# An antibody Fv against an AsnC/Lrp-family regulator

The starting design is an antibody Fv that rests its heavy chain across a helical stretch and a strand of the target, a transcription regulator containing an AsnC/Lrp ligand-binding domain. Nothing here is measured: all structures and binding effects are computational predictions.

Target sequence: MVVKAYVLVQAQLGMARSVAKAVTKIKGVKMVHAVTGVYDVIAYLELSDMTSLSELVIKKIQSAKGVERTHTAIVV

Starting design: VH: EVQLQQSGPELVKPGASVKMSCKASGYTFTDDTMHWVKQKPGQGLEWIGYIYIITGYTKYNEKFKGKATLTSDKSSSTAYMELSSLTSEDSAVYYCARLGVMRYWGQGTLVTVSA VL: DIVMTQSPATLSVTPGDRVSLSCRASQSVDDELHWYRQKSHESPRLLIKYADTLMSGIPSRFSGSGSGSDFTLSINSVEPEDVGVYYCQNTKDDPYTFGSGTKLEIK

Numbering runs sequentially along each chain. Binder residues are marked heavy or light.

On the helical side, heavy T33 and Y50 lean against target I58. Heavy Y52 covers target S54, V57 and I58 and hydrogen-bonds to T72. Heavy T55 hydrogen-bonds to target S54, while heavy Y57 lies over target T51, S54 and E55, hydrogen-bonding to the last. Along the strand, heavy D31 nestles against target T70, H71 and T72 in a web of hydrogen bonds, and its backbone bonds to target Q62.

Each candidate is built from the working design, the best so far, and compared with it.

## The loops around target E55 and K59

Problem: Is light D94K, in CDR-L3, harmful or helpful to the complex?

Solution: Harmful, by prediction. Neither aspartate nor lysine keeps a steady contact with the target, so contacts do not explain the loss. Placing a positive charge in the vicinity of target K59 may be unfavorable.

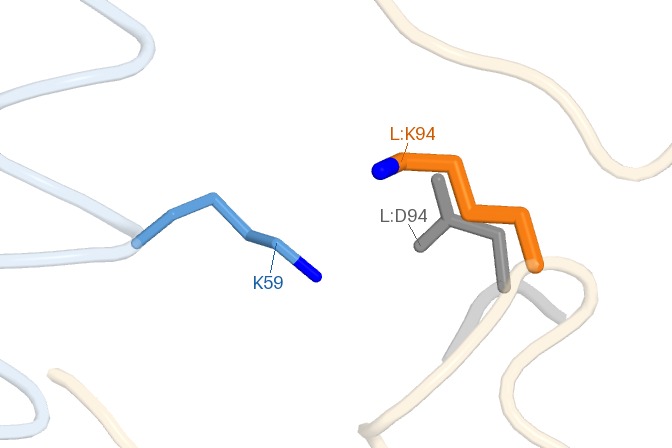
Light D94K beside target K59, with the old side chain gray, the new one orange and the target's residues blue. Throughout, dashed lines are the polar contacts of just the one model drawn; the text goes by what most predictions agree on, which may be fewer bonds.

Problem: With heavy Y57T, in CDR-H2, would the binder hold the target more firmly?

Solution: No, less firmly in the model. Threonine still meets target T51 and S54 and hydrogen-bonds to S54, but it loses tyrosine's packing and hydrogen bond with E55. Heavy Y52 also loses its bond to target T72.

Elsewhere, heavy K59 forms a salt bridge with target E55, and target K59 finds light E32 and the backbone of light T91. These gains apparently cannot replace a broad ring lying on the helix.

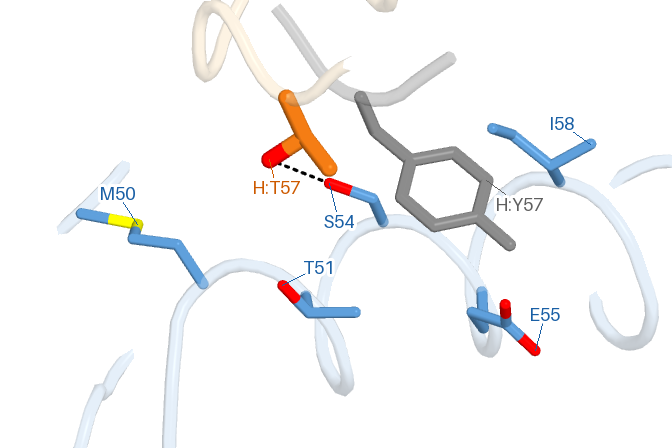
Heavy Y57T with target M50, T51, S54, E55 and I58.

Problem: What is the likely effect of light D94Y?

Solution: Likely no real change, so the working design stays. Where aspartate had no steady partner, tyrosine grazes target E55 and K59, and the light T91 backbone gains a hydrogen bond to target K59. The negative charge here seems dispensable, which suggests that lysine's trouble comes from the charge it adds.

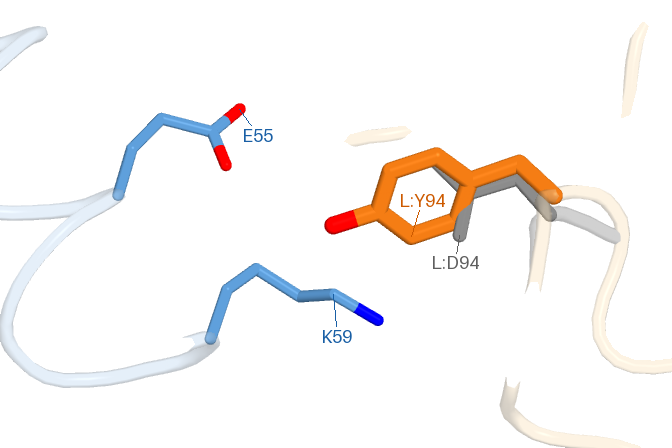
Light D94Y with target E55 and K59.

## CDR-H2 between helix and strand

Problem: Does the binder bind better with heavy Y52I and heavy L99N together?

Solution: No, it is predicted to bind far worse. Heavy Y52 normally spans the target's helix and strand, while heavy L99, in CDR-H3, only brushes target R69. The candidate has no reliable placement on the target, so its new contacts cannot be read. Losing the ring is a plausible cause, but the two substitutions share the result.

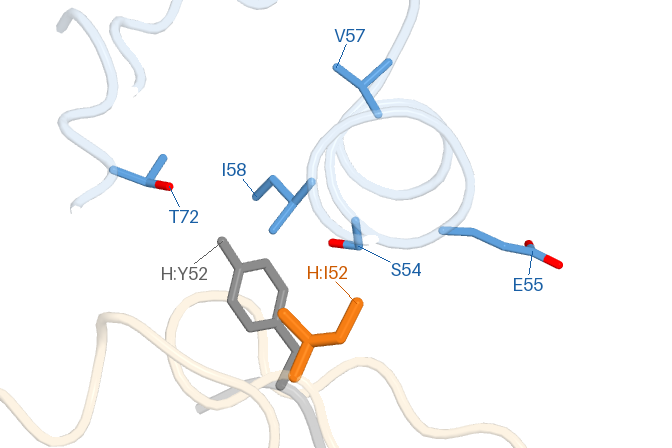
Heavy Y52I with target S54, E55, V57, I58 and T72.

Problem: Is the candidate with heavy Y52L alone worse at binding than the working design?

Solution: Yes, the prediction is worse, and again the pose is uncertain. Leucine is hydrophobic, but it has neither the flat face that tyrosine lays on target S54, V57 and I58 nor a hydroxyl for T72. Hydrophobicity alone appears insufficient here.

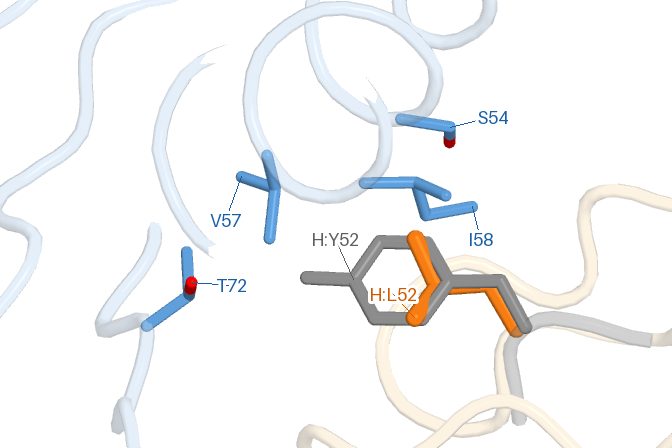
Heavy Y52L with target S54, V57, I58 and T72.

Problem: Should we prioritize heavy I54P when choosing binders to make?

Solution: No, predicted binding falls. Isoleucine just reaches target T72, whereas proline makes no lasting contact. Proline has less reach and restricts the backbone, and either could disadvantage this part of CDR-H2.

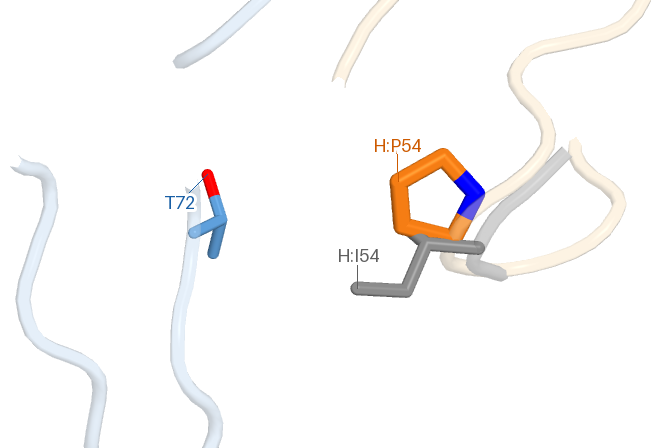
Heavy I54P with target T72.

## The acidic residues of CDR-L1 and CDR-H1

Problem: Does light E32D help or harm the complex?

Solution: Neither; the prediction is roughly neutral, and the substitution is not kept. It shortens a CDR-L1 side chain while preserving its charge. Neither version steadily engages the target, so there seems little to gain or lose.

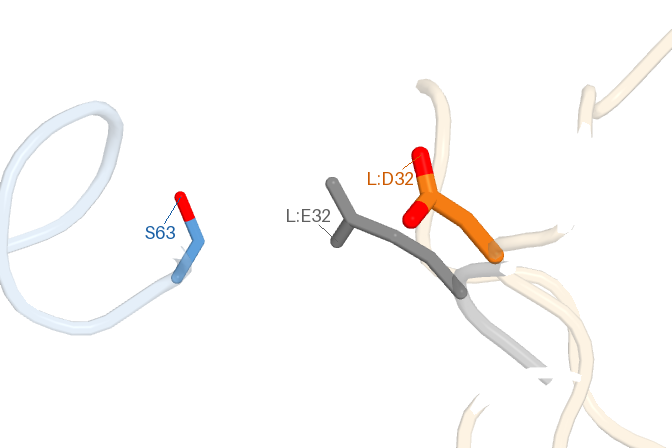
Light E32D with target S63.

Problem: Would heavy D31E, in CDR-H1, give a firmer hold?

Solution: No, the computed hold is weaker. Glutamate rests against target H71 and makes a backbone-to-backbone hydrogen bond with T70, but aspartate's wider network, including Q62 and T72, is gone. Heavy T30 gains a contact with target R69. The charge is unchanged, so the extra methylene probably puts the carboxylate out of position for the strand.

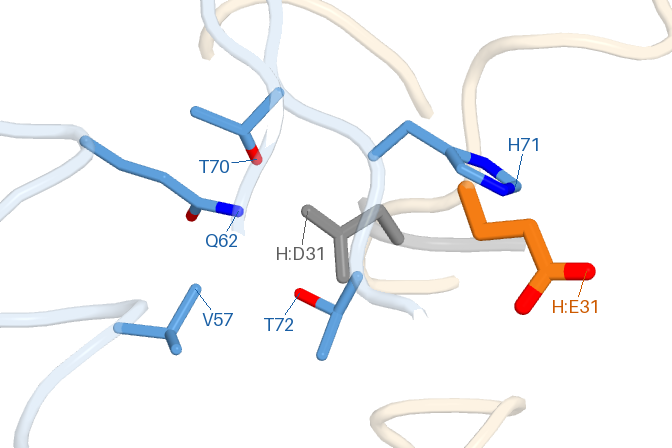
Heavy D31E with target V57, Q62, T70, H71 and T72.

Problem: What should we expect from heavy D31E combined with heavy T55D?

Solution: Likely a large loss in binding, with no trustworthy pose. The pair alters both the strand contact and the threonine that hydrogen-bonds to target S54. Since heavy D31E alone costs less, heavy T55D probably adds harm, perhaps by bringing an acid near target E55. It is not tested alone.

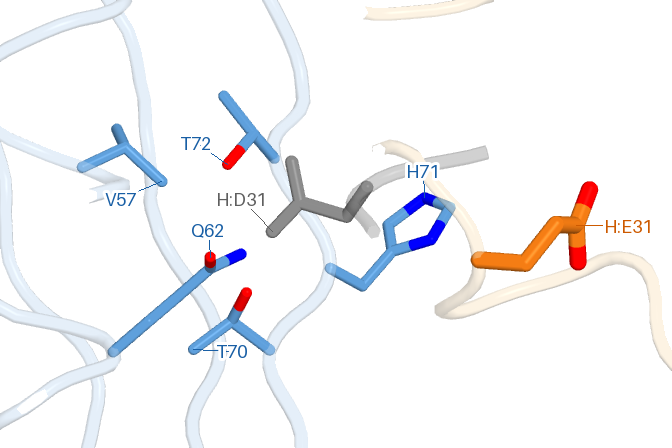
Heavy D31E, with the candidate laid onto the earlier design's pose, near target V57, Q62, T70, H71 and T72.

## CDR-H3, the helix face and the light-chain rim

Problem: Does the binder bind better with heavy M102R, in CDR-H3?

Solution: Yes, it is predicted to bind better, and this becomes the working design. Methionine has no steady contact, whereas arginine hydrogen-bonds to the backbone of target E68. A long hydrogen-bond donor plausibly suits this stretch of strand.

The surroundings shift too. Heavy D31 gives up its hydrogen bonds to target T70 and T72, gaining a salt bridge with R69 and a hydrogen bond to H71. Heavy K59 comes close to the like-charged target K59. The gain may therefore reflect the whole rearrangement.

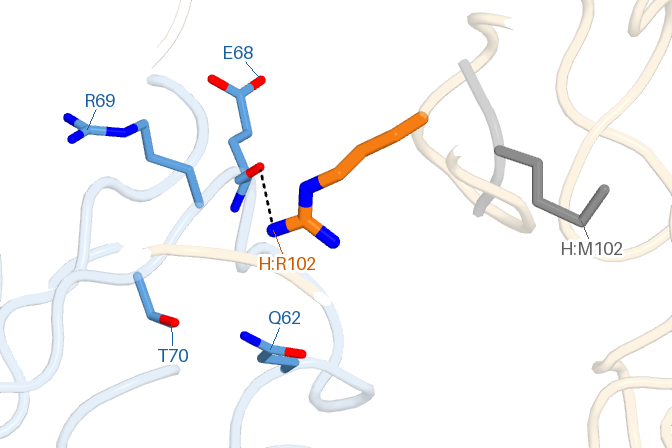
Heavy M102R with target Q62, E68, R69 and T70.

Problem: Is the candidate carrying heavy T33L and heavy R102L worse than the working design?

Solution: Yes, far worse by prediction, and it cannot be placed with confidence. Leucine at heavy 102 cannot donate arginine's hydrogen bond to target E68. At heavy 33, it may crowd target I58, where the smaller threonine fits. We cannot divide the loss between them.

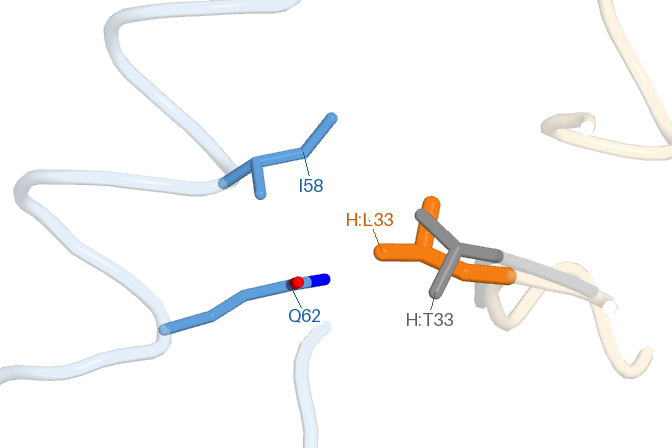
Heavy T33L, with the candidate laid onto the earlier design's pose, near target I58 and Q62.

Problem: Should we prioritize heavy Y50I together with heavy Y57F?

Solution: No, expected binding falls sharply, and no dependable pose emerges. The first substitution removes a ring from target I58. The second keeps its ring but removes the hydroxyl that bonds to target E55. Either could matter, and this candidate does not separate them.

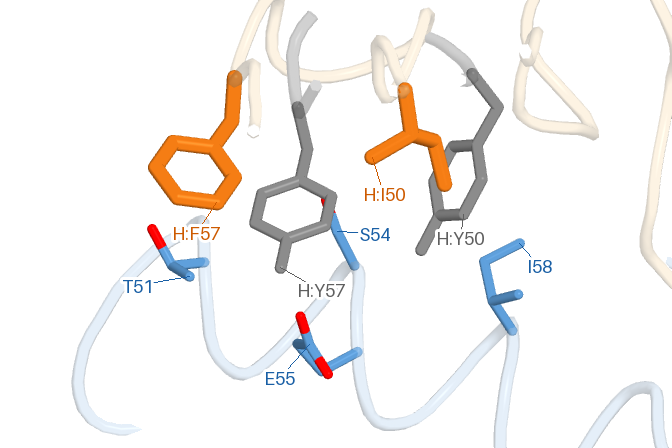
Heavy Y57F and Y50I with target T51, S54, E55 and I58.

Problem: Are light D31E and light E32H, taken together, harmful or helpful?

Solution: Helpful in the prediction, and both enter the working design. Light 31 has no steady target contact before or after, and light 32 only skims target S63 as either glutamate or histidine. The contacts leave the gain unexplained. Removing a negative charge from the rim might help, but neither substitution can claim the credit alone.

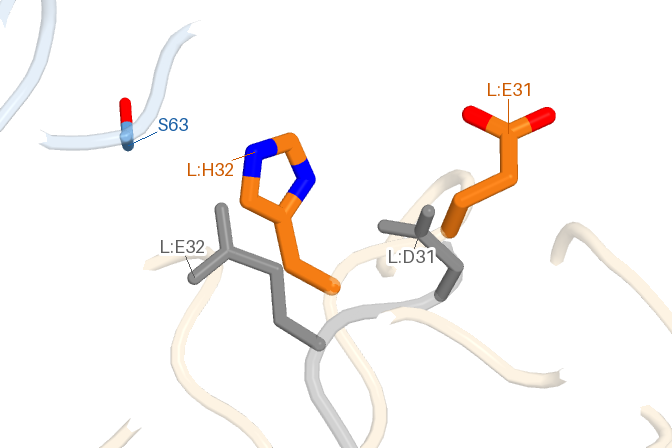
Light E32H and D31E with target S63.

## The strand and its neighboring loops

Problem: With heavy I54L, would the binder grip the target more firmly?

Solution: Yes, more firmly in the model, and the substitution is carried forward. Isoleucine makes only glancing contact with target T72 and I74, while leucine settles against both. The two are the same size, but leucine branches farther from the backbone, which probably puts its bulk where the strand can meet it. The gain comes even though heavy Y52 loses its hydrogen bond to target T72.

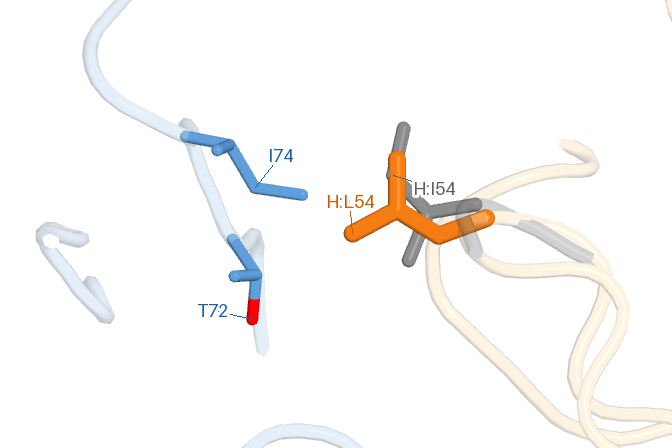
Heavy I54L with target T72 and I74.

Problem: What is the likely effect of heavy L54V?

Solution: Likely a loss in binding, so leucine stays. The shorter valine scarcely reaches target T72 and I74. Heavy Y52 regains its hydrogen bond to target T72, yet that does not compensate. With proline and isoleucine also in mind, we can infer that filling this patch matters more than keeping that bond.

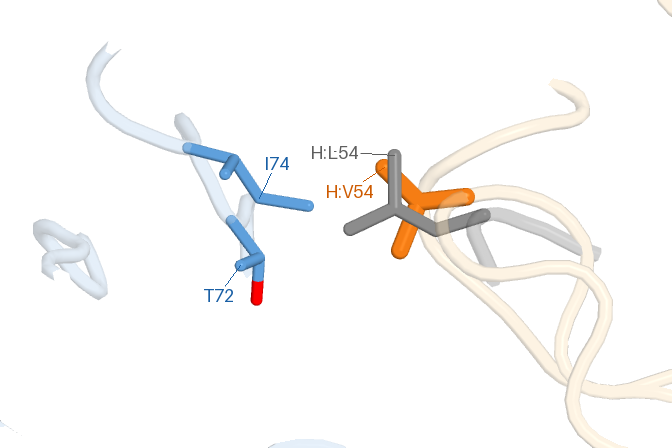
Heavy L54V with target T72 and I74.

Problem: Does the binder bind better with heavy D31E and heavy Y57V?

Solution: No, predicted binding is worse. Glutamate keeps the backbone bond to target Q62, the salt bridge with R69 and the packing on H71, but loses the T70 contact and the H71 hydrogen bond. Valine sits against target M50 and S54, giving up T51 and E55.

Heavy T28 now meets target H71, and heavy K59 leaves target K59 to pair with E55, while light K49 loses a salt bridge with target E68. The loss agrees with earlier results at both positions, though each substitution's share is unknown.

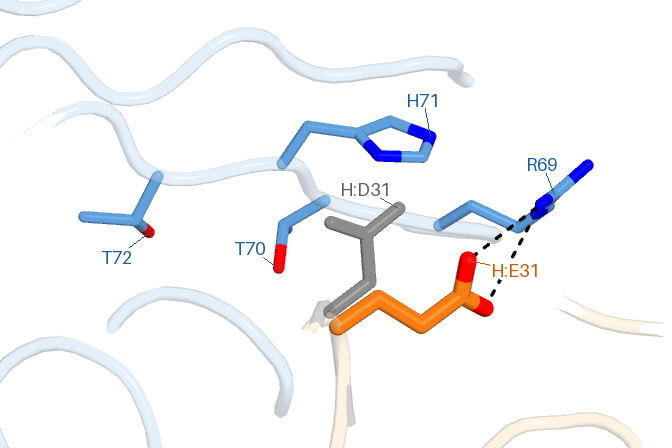
Heavy D31E with target R69, T70, H71 and T72.

Problem: Is the heavy V101Y candidate, altered in CDR-H3, worse than the working design?

Solution: No, it is predicted to be about equivalent, and it is not kept. Valine lightly touches target V67 and E68. Tyrosine presses against both and hydrogen-bonds to target Q12, but the salt bridge between light K49 and target E68 disappears. The gains and the loss may cancel.

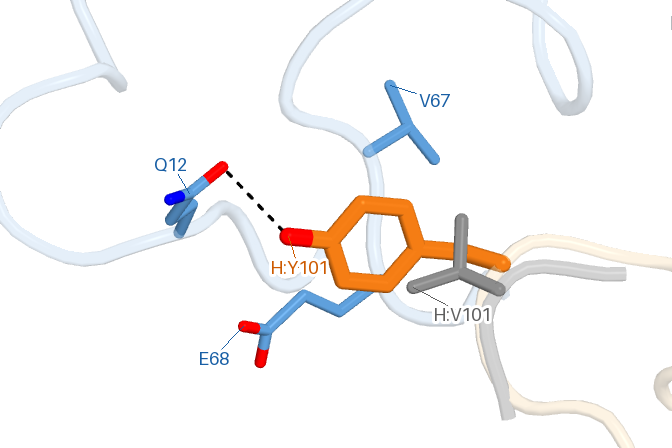
Heavy V101Y with target Q12, V67 and E68.

## What the target wants from a binder

The best design overall carries heavy I54L and M102R with light D31E and E32H. It is predicted to bind far better than the start, with a confidently modelled interface.

Final design: VH: EVQLQQSGPELVKPGASVKMSCKASGYTFTDDTMHWVKQKPGQGLEWIGYIYILTGYTKYNEKFKGKATLTSDKSSSTAYMELSSLTSEDSAVYYCARLGVRRYWGQGTLVTVSA VL: DIVMTQSPATLSVTPGDRVSLSCRASQSVDEHLHWYRQKSHESPRLLIKYADTLMSGIPSRFSGSGSGSDFTLSINSVEPEDVGVYYCQNTKDDPYTFGSGTKLEIK

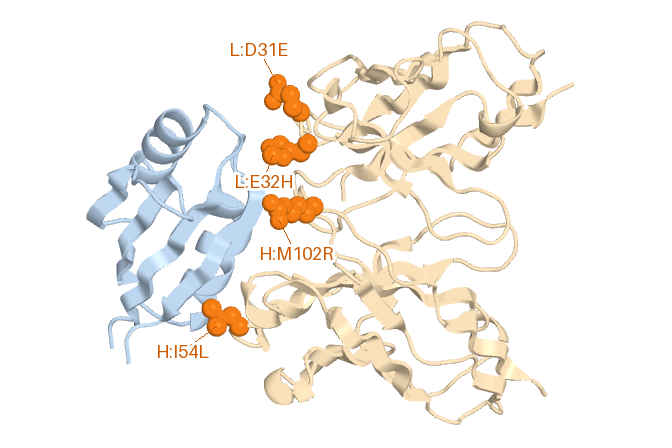
The whole final complex, with the target pale blue, the binder pale orange and the side chains that differ from the start as orange spheres.

On the helix, the predictions favor tyrosines at heavy 52 and 57, covering the surface from target T51 to I58, with a hydroxyl for E55. They also support keeping heavy T33 and Y50 against target I58 and heavy T55 at target S54, although those positions change only in combinations.

On the strand, they favor a short acid at heavy 31, beside target R69 and H71, and leucine at heavy 54 to cover target T72 and I74. Arginine is favored at heavy 102, though its reason is uncertain: in the final model its bond to target E68 is no longer evident, and it lies near the like-charged target R69. At the rim, they favor the light E31 and H32 pair, with the histidine finally resting on target S63, while framework residue light K49 pairs with target E68.

The predictions argue against trading the CDR-H2 tyrosines for aliphatic or small side chains, lengthening heavy D31, shortening heavy L54 or putting lysine at light 94. Extra contacts at the edge bring no assured gain, especially when they displace an existing salt bridge.